# An antibody Fv against a MmcQ/YjbR family protein

The target was a MmcQ/YjbR family DNA-binding protein from Hyphomicrobiales.

Target sequence: MTLDDYNAFCASLPATNHVVQWGGAHVWKVGEKVFAIAGWSDTAGLAVTFKVSDIAFDILSEQPGCRPAPYLASRGMKWIQRQTGESVDDAALCDYLRESHGLVAAKLTRKARSDLGLMRG

Starting Fv, numbered sequentially along each chain: VH: QVQLQQSGPRLVRPSQTLSLTCAISGDSVSHEFAENSWIRQSPSRGLEWLGRTLYDNDPKNYYAVSVKSRITVNPDTSRNQFTLQLNSVTPEDTALYYCARIGLGGPTGGALDYWGQGTLVTVSS VL: QSALTQPASVSGSPGQSITISCTGTSSDLGRYSNVSWYQQHPDKAPKVLLYDNSKRVSGVSSRFSGSKSGNTASLTISGLQAEDQADYHCSSIGRNNQSVFGGGTKLTVL

A model of the two together, with the target as the first chain:
Amino acid sequence: MTLDDYNAFCASLPATNHVVQWGGAHVWKVGEKVFAIAGWSDTAGLAVTFKVSDIAFDILSEQPGCRPAPYLASRGMKWIQRQTGESVDDAALCDYLRESHGLVAAKLTRKARSDLGLMRG
Amino acid sequence: QVQLQQSGPRLVRPSQTLSLTCAISGDSVSHEFAENSWIRQSPSRGLEWLGRTLYDNDPKNYYAVSVKSRITVNPDTSRNQFTLQLNSVTPEDTALYYCARIGLGGPTGGALDYWGQGTLVTVSS
Amino acid sequence: QSALTQPASVSGSPGQSITISCTGTSSDLGRYSNVSWYQQHPDKAPKVLLYDNSKRVSGVSSRFSGSKSGNTASLTISGLQAEDQADYHCSSIGRNNQSVFGGGTKLTVL
Repeated sequence: MTLDDYNAFCASLPATNHVVQWGGAHVWKVGEKVFAIAGWSDTAGLAVTFKVSDIAFDILSEQPGCRPAPYLASRGMKWIQRQTGESVDDAALCDYLRESHGLVAAKLTRKARSDLGLMRG
Repeated sequence: QVQLQQSGPRLVRPSQTLSLTCAISGDSVSHEFAENSWIRQSPSRGLEWLGRTLYDNDPKNYYAVSVKSRITVNPDTSRNQFTLQLNSVTPEDTALYYCARIGLGGPTGGALDYWGQGTLVTVSS
Repeated sequence: QSALTQPASVSGSPGQSITISCTGTSSDLGRYSNVSWYQQHPDKAPKVLLYDNSKRVSGVSSRFSGSKSGNTASLTISGLQAEDQADYHCSSIGRNNQSVFGGGTKLTVL
């Protein structure tokens, strides 16, 4: 997955915005909350970091090409960094990015969700 | 540029409470994934992490096991600063105290790359 | 005692390479932990050199490199220079959100 593909996909999700911060990382947010972080890894590929469910965290933490997110996981947050496509190919990565967006959006206040047009009811 | 400026007393008597303040400029104390930490340094123990406030929706405080019965770390968003309170100090709490926070690698790297100037606190009767 | 073990001192001559080790338990320095390295000159606050085991902070010389294998992290300084004389500290986050530091290593450039 190229940086352009990553940015285009994240932009297609509802109520998202983009910032470059933390040393050049391409950060995507839903409202004020981060759901995706992308930068280049030591393995010369785009490393994409995203939030997951508890079950997905346990599974992906052990998969080739993925690891617990370096900072976030050590603080007890369920985030995965995909470094290579061995276990999570680009199509699966897009699915996980959509899931991350949904998990993060669910943690927003009702007012924030309403203001962003994310309410289902 | 992000800068951390420390303030607080340099001499504290045994059994009293040590209170230090770290003021942040150039960034918010409560930014998402903000980590605001206190670290001290002494010749006998080297660098010793004391506690942090980590923002993950709400502030969460984590304390070193060695001091957790005596320590409080508090953010103050209205003044964009955070504080250390260490109760019931003894001469063993004499150290150079630093505040520090995450910046360059952010949540992908986890390095403390912003440090205050340091405050040497002496606990003596 | 520090949760991470470093040698108390290391020395080298200008132009040489030296390596500083940092060893801990699997909970403090295992597969899921990430190591940072700090340089500290006298009367100065620590300055981060490396994070995420091997990534250099922007502006840090490529003479500084890092690695982690098993429960041991290493900082290597190649082409040793007089200004490299300082204390060096490793750090990681262990279980229960506890940050740990090594005891520090004094590097002397002879």

All structures and binding outcomes here were predictions, and none was checked by experiment.

## The heavy-chain loops and their light-chain neighbors

The first variant put methionine in place of H:Asp56 and tryptophan in place of H:Asn57, both in CDR-H2 (H: and L: mark the antibody's heavy and light chains; target residues have no prefix). Predicted affinity fell sharply. The aspartate had rested against Met77 and the asparagine had hydrogen-bonded to Lys33. With the replacements the Fv could not be placed reliably, perhaps because this turn had little room for bulky hydrophobic groups.

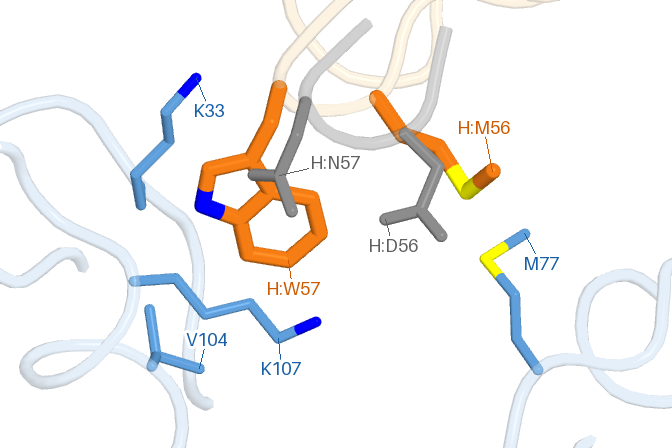
Methionine at H:56 and tryptophan at H:57 are shown with Lys33 and Met77, old side chains in gray, new ones in orange and target residues in blue. Each close-up shows one of several predicted models, with close polar atoms joined by dashes; the text follows the consensus of the predictions, so the two can differ.

Next came leucine in place of H:Glu32 (CDR-H1), leucine in place of L:Tyr32 (CDR-L1) and glutamine in place of L:Asn97 (CDR-L3). This variant was predicted to bind worse than the starting design, still the incumbent. H:Leu32 touched Val34 but could not hydrogen-bond to its backbone, and it left Lys33. L:Leu32 lost Pro68, while L:Gln97 moved a backbone hydrogen bond from Arg75 to Gly76. New polar contacts from H:Asp56 apparently did not compensate.

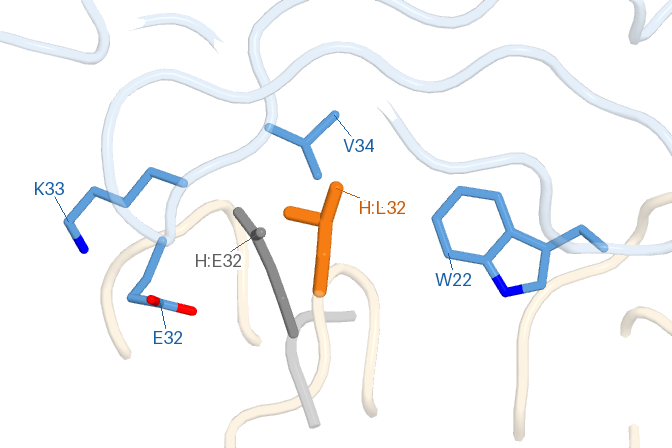
Leucine in place of H:Glu32, with the target's Trp22, Lys33 and Val34.

Proline in place of H:Thr108 (CDR-H3) was paired with glutamate in place of L:Asn34 (CDR-L1). The pair was predicted to boost binding greatly and was carried forward in a new incumbent. In a shifted pose, the proline lay against Trp22 and Trp40, whereas threonine had met Ile37. The asparagine had simply leaned on Pro70, but glutamate contacted Tyr71, hydrogen-bonded to its backbone and to Ser74, and formed a salt bridge with Arg75. H:Asp56 and H:Asn57 also engaged Lys51. Proline suits aromatic faces and a carboxylate suits a basic patch, so either replacement could have driven the gain.

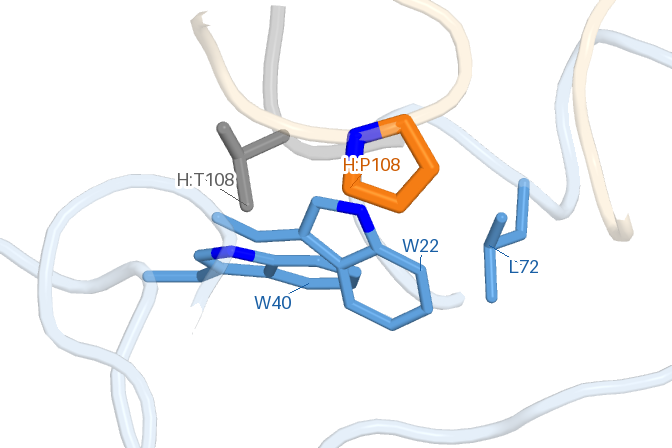
Proline in place of H:Thr108, with Trp22, Trp40 and Leu72 and the old binder laid onto the new pose.

## CDR-H1 and the hydrophobic patch

Within CDR-H1, valine went in place of H:Phe33 and asparagine in place of H:Glu35. The predicted effect was strongly negative. The phenyl ring had nestled among Trp22, Val34, Leu72, Met77 and Trp79, and the glutamate had paired with Arg75. With both ring and charge removed, no dependable pose emerged.

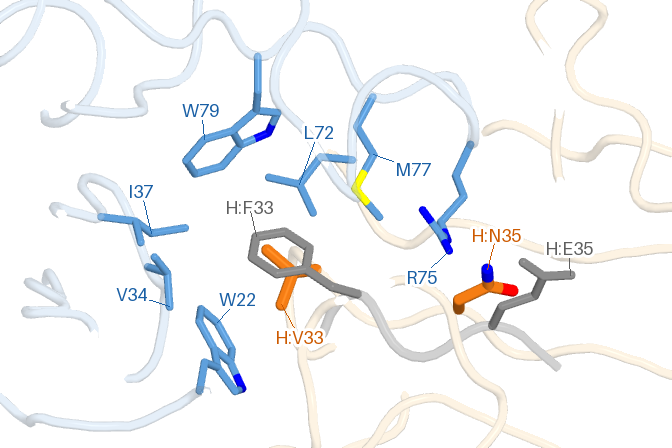
Valine at H:33 and asparagine at H:35, with Trp22, Leu72, Arg75 and Trp79.

Another variant combined valine in place of H:Glu32, tryptophan in place of H:Pro108 and isoleucine in place of L:Glu34. It was expected to reduce affinity severely. The tryptophan kept Trp22 and traded Trp40 for Leu72. Valine and isoleucine still touched Val34 and Tyr71, respectively, but neither could reproduce the glutamates' polar bonds, a plausible source of the loss.

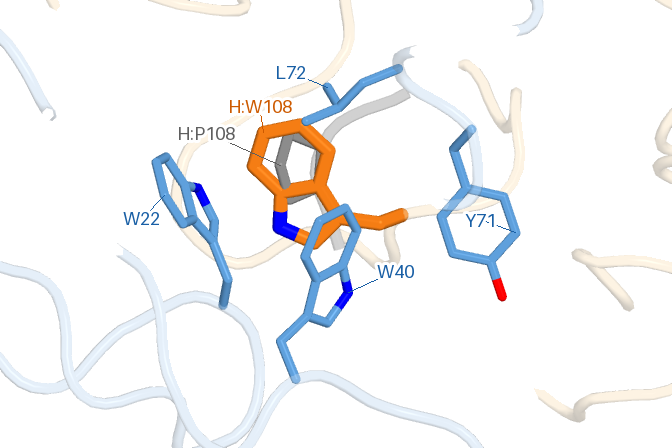
Tryptophan in place of H:Pro108, with Trp22, Trp40 and Leu72.

With isoleucine in place of H:Phe33 and glutamine in place of H:Asp58 (CDR-H2), predicted affinity fell far below the incumbent's. The pose moved, and isoleucine reached Trp22, Trp40 and Leu72 but missed Val34, Met77 and Trp79, suggesting that it could not span the patch. Glutamine gave up the aspartate's salt bridge to Lys107 and found no lasting partner.

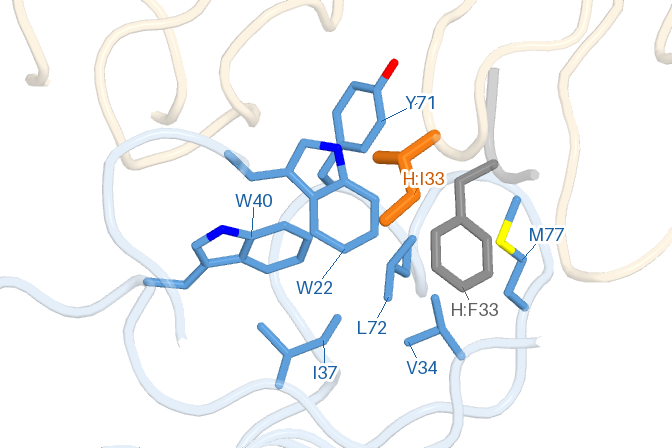
Isoleucine in place of H:Phe33, with Trp22, Val34, Trp40 and Leu72.

Leucine in place of H:Phe33 came with two CDR-H3 replacements, leucine in place of H:Pro107 and tyrosine in place of H:Gly109. This Fv was predicted to bind much worse. H:Leu33 retained all the ring's partners, H:Leu107 left Tyr71 and only grazed Trp22, and H:Tyr109 met Tyr71 and Leu72. Although H:Glu32 and H:Asn57 lost hydrogen bonds, the contacts did not readily explain so large a drop.

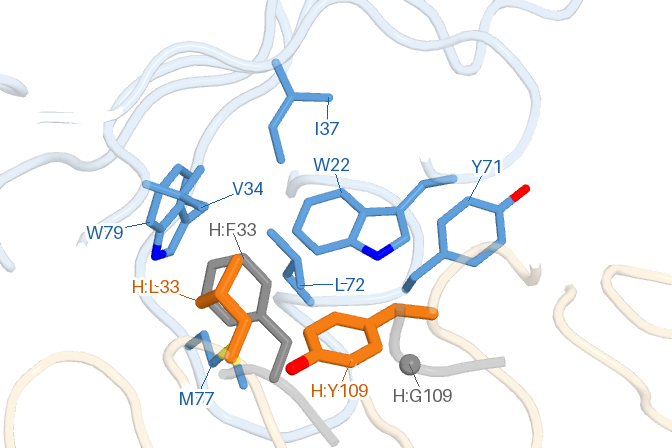
Leucine at H:33 and tyrosine at H:109, with Trp22, Tyr71, Leu72 and Trp79.

## The charged and polar contacts

On the light chain, valine in place of L:Glu34 and leucine in place of L:Asp52 (CDR-L2) were predicted to diminish binding. Both new side chains sat against Pro70 and Tyr71, and leucine also reached Trp40, but the hydrogen bonds to Tyr71 and Ser74 and the salt bridge to Arg75 disappeared. The pose shifted, and CDR-H2 lost bonds to Lys51 and Trp79. Nonpolar contact seemed a poor exchange for that network.

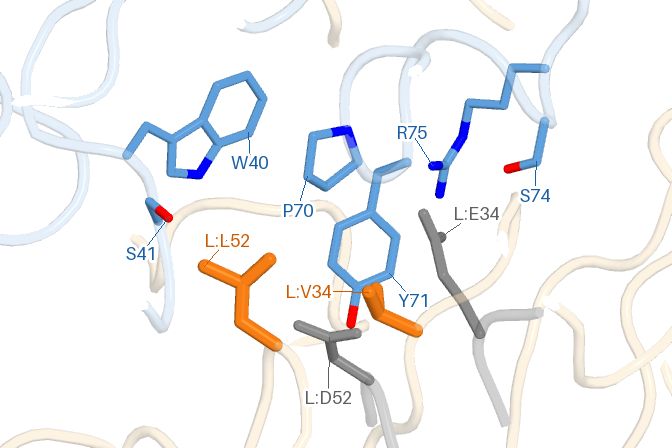
Valine at L:34 and leucine at L:52, with Trp40, Pro70, Tyr71 and Arg75.

Histidine was then tried in place of H:Glu32, with glutamine in place of H:Glu35. The predicted effect was negative. Histidine preserved the contacts with Lys33 and Val34, including the backbone hydrogen bond, while glutamine held Arg75 by a hydrogen bond instead of a salt bridge. Negative charge itself may therefore have mattered beside these basic residues.

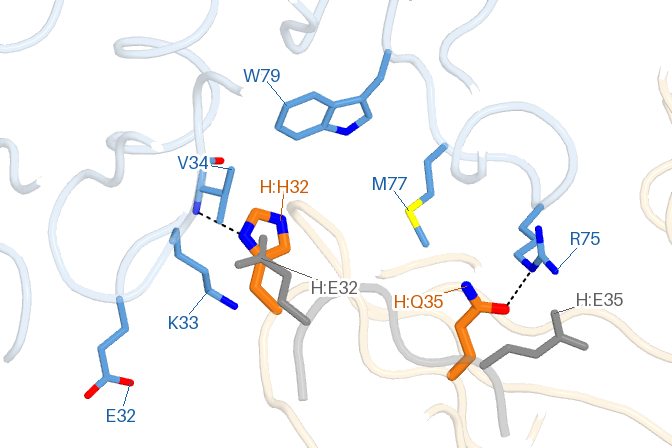
Histidine at H:32 and glutamine at H:35, with Lys33, Val34 and Arg75.

The next variant had proline in place of both H:Asp56 and H:Asn57, and glutamate in place of L:Arg95 (CDR-L3). Predicted affinity fell. The prolines stayed against Met77 and Lys107 but forfeited the polar bonds to Lys51 and Trp79. L:95 had no stable target contact before or after, making CDR-H2 the likelier cause.

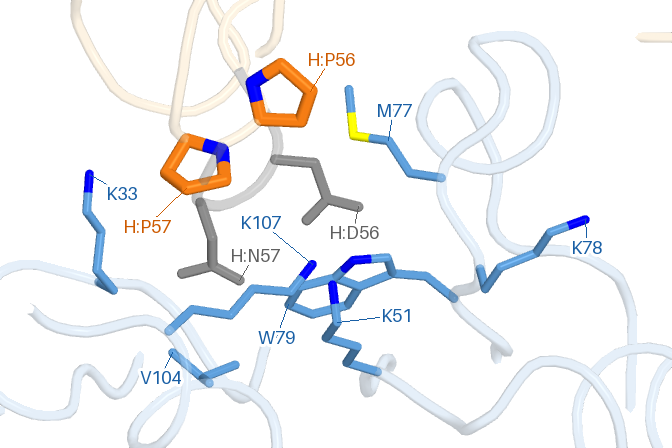
Prolines at H:56 and H:57, with Lys51, Met77, Trp79 and Lys107.

Phenylalanine in place of H:Leu54 (CDR-H2), together with lysine in place of L:Glu34, was expected to reduce affinity greatly. The phenylalanine kept Met77 and added Tyr71 and Arg75. The lysine, however, lost the glutamate's interactions and brought a positive charge near Arg67, which probably outweighed the extra packing.

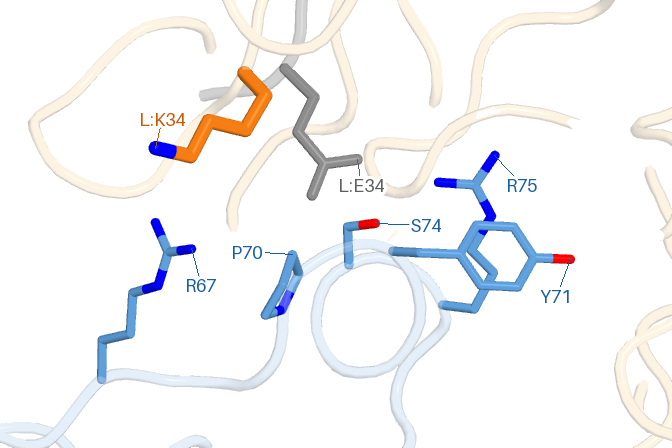
Lysine in place of L:Glu34, with Arg67, Tyr71, Ser74 and Arg75.

## The CDR-H3 glycines and surrounding loops

Aspartate in place of H:Phe33 was combined with alanine in place of H:Gly106 and methionine in place of L:Tyr32. The variant was predicted to bind far worse than the incumbent. The glycine had only brushed Trp22, and the tyrosine had covered Arg67 and Pro68. There was no trustworthy pose to inspect, but a charge in the hydrophobic patch was the most obvious suspect.

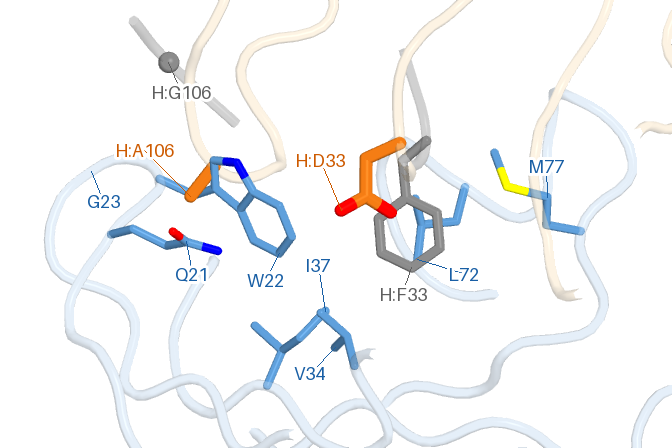
Aspartate at H:33 and alanine at H:106, laid onto the earlier design's pose, with Trp22, Val34 and Leu72.

Then came tryptophan in place of H:Gly110, asparagine in place of L:Tyr32 and leucine in place of L:Ile93 (CDR-L3). Together they were predicted to diminish binding. Where glycine had scarcely reached Arg75, tryptophan pressed against Tyr71, Leu72 and Arg75. Yet L:Asn32 let go of Arg67 and Pro68, and L:Leu93 kept Arg75 but lost Ser74, so any benefit from the indole may have been masked.

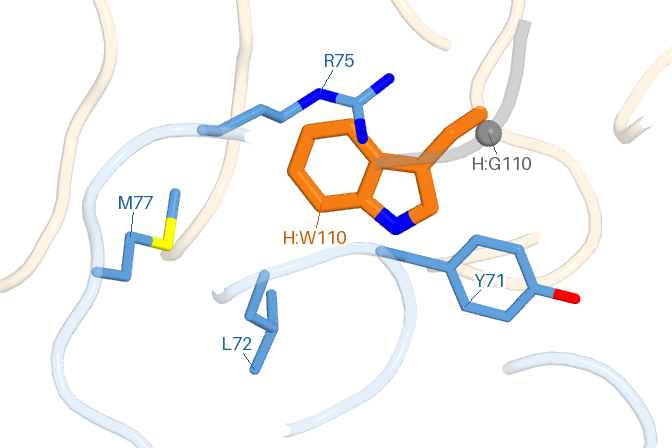
Tryptophan in place of H:Gly110, with Tyr71, Leu72 and Arg75.

A further variant put glutamate in place of H:Gly106, phenylalanine in place of H:Gly110 and tyrosine in place of L:Asn97. Predicted affinity rose, and all three were kept. The glycines had made little contact, whereas H:Glu106 lay along Gln21 and Trp22 and hydrogen-bonded to the backbone of Trp22 and Gly23, and H:Phe110 met Trp40 and Tyr71. L:Tyr97 covered Arg75 and Gly76, exchanging a hydrogen bond to the Gly76 backbone for one to Lys78. Together these additions apparently outweighed the loss of L:Glu34's bonds to Ser74 and Arg75.

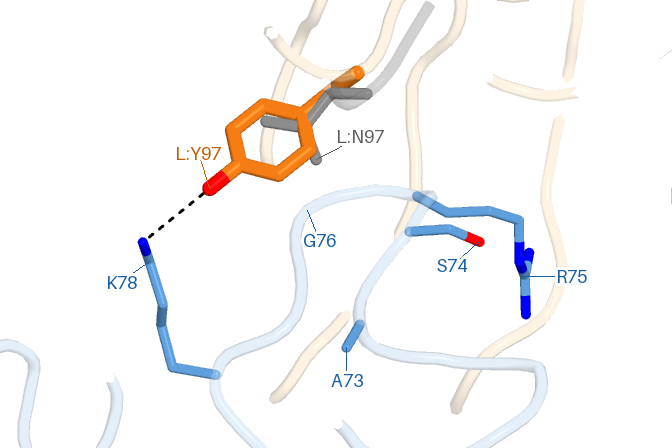
Tyrosine in place of L:Asn97, with Arg75, Gly76 and Lys78.

## The whole interface

That variant was the best overall, predicted to bind far better than the start: VH: QVQLQQSGPRLVRPSQTLSLTCAISGDSVSHEFAENSWIRQSPSRGLEWLGRTLYDNDPKNYYAVSVKSRITVNPDTSRNQFTLQLNSVTPEDTALYYCARIGLGEPPGFALDYWGQGTLVTVSS VL: QSALTQPASVSGSPGQSITISCTGTSSDLGRYSEVSWYQQHPDKAPKVLLYDNSKRVSGVSSRFSGSKSGNTASLTISGLQAEDQADYHCSSIGRNYQSVFGGGTKLTVL

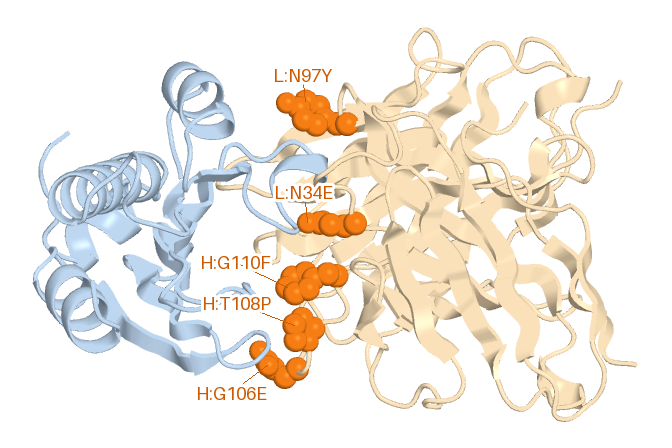
The final complex, with the target pale blue, the binder pale orange and side chains that differ from the start as orange spheres.

The predictions favored a hydrophobic center, with phenylalanine at H:33 spanning Trp22, Val34, Leu72, Met77 and Trp79. Around it they favored acidic side chains facing basic ones: H:Glu32 by Lys33, H:Glu35 at Arg75, H:Asp56 at Lys51, H:Asp58 at Lys107, and L:Glu34 at Arg75 or, finally, Arg67. H:Asn57 and L:Asp52 supplied hydrogen bonds, and L:Tyr32 covered Pro68. The best design also had proline at H:108, glutamate at H:106 and aromatic rings at H:110 and L:97.

Variants fared worse when they replaced H:Phe33 with an aliphatic or charged residue, neutralized or reversed the interface acids, removed the ring at L:32, or put bulky groups or prolines at H:56 and H:57. Because no replacement was tested alone, each of these preferences remained an inference from combinations.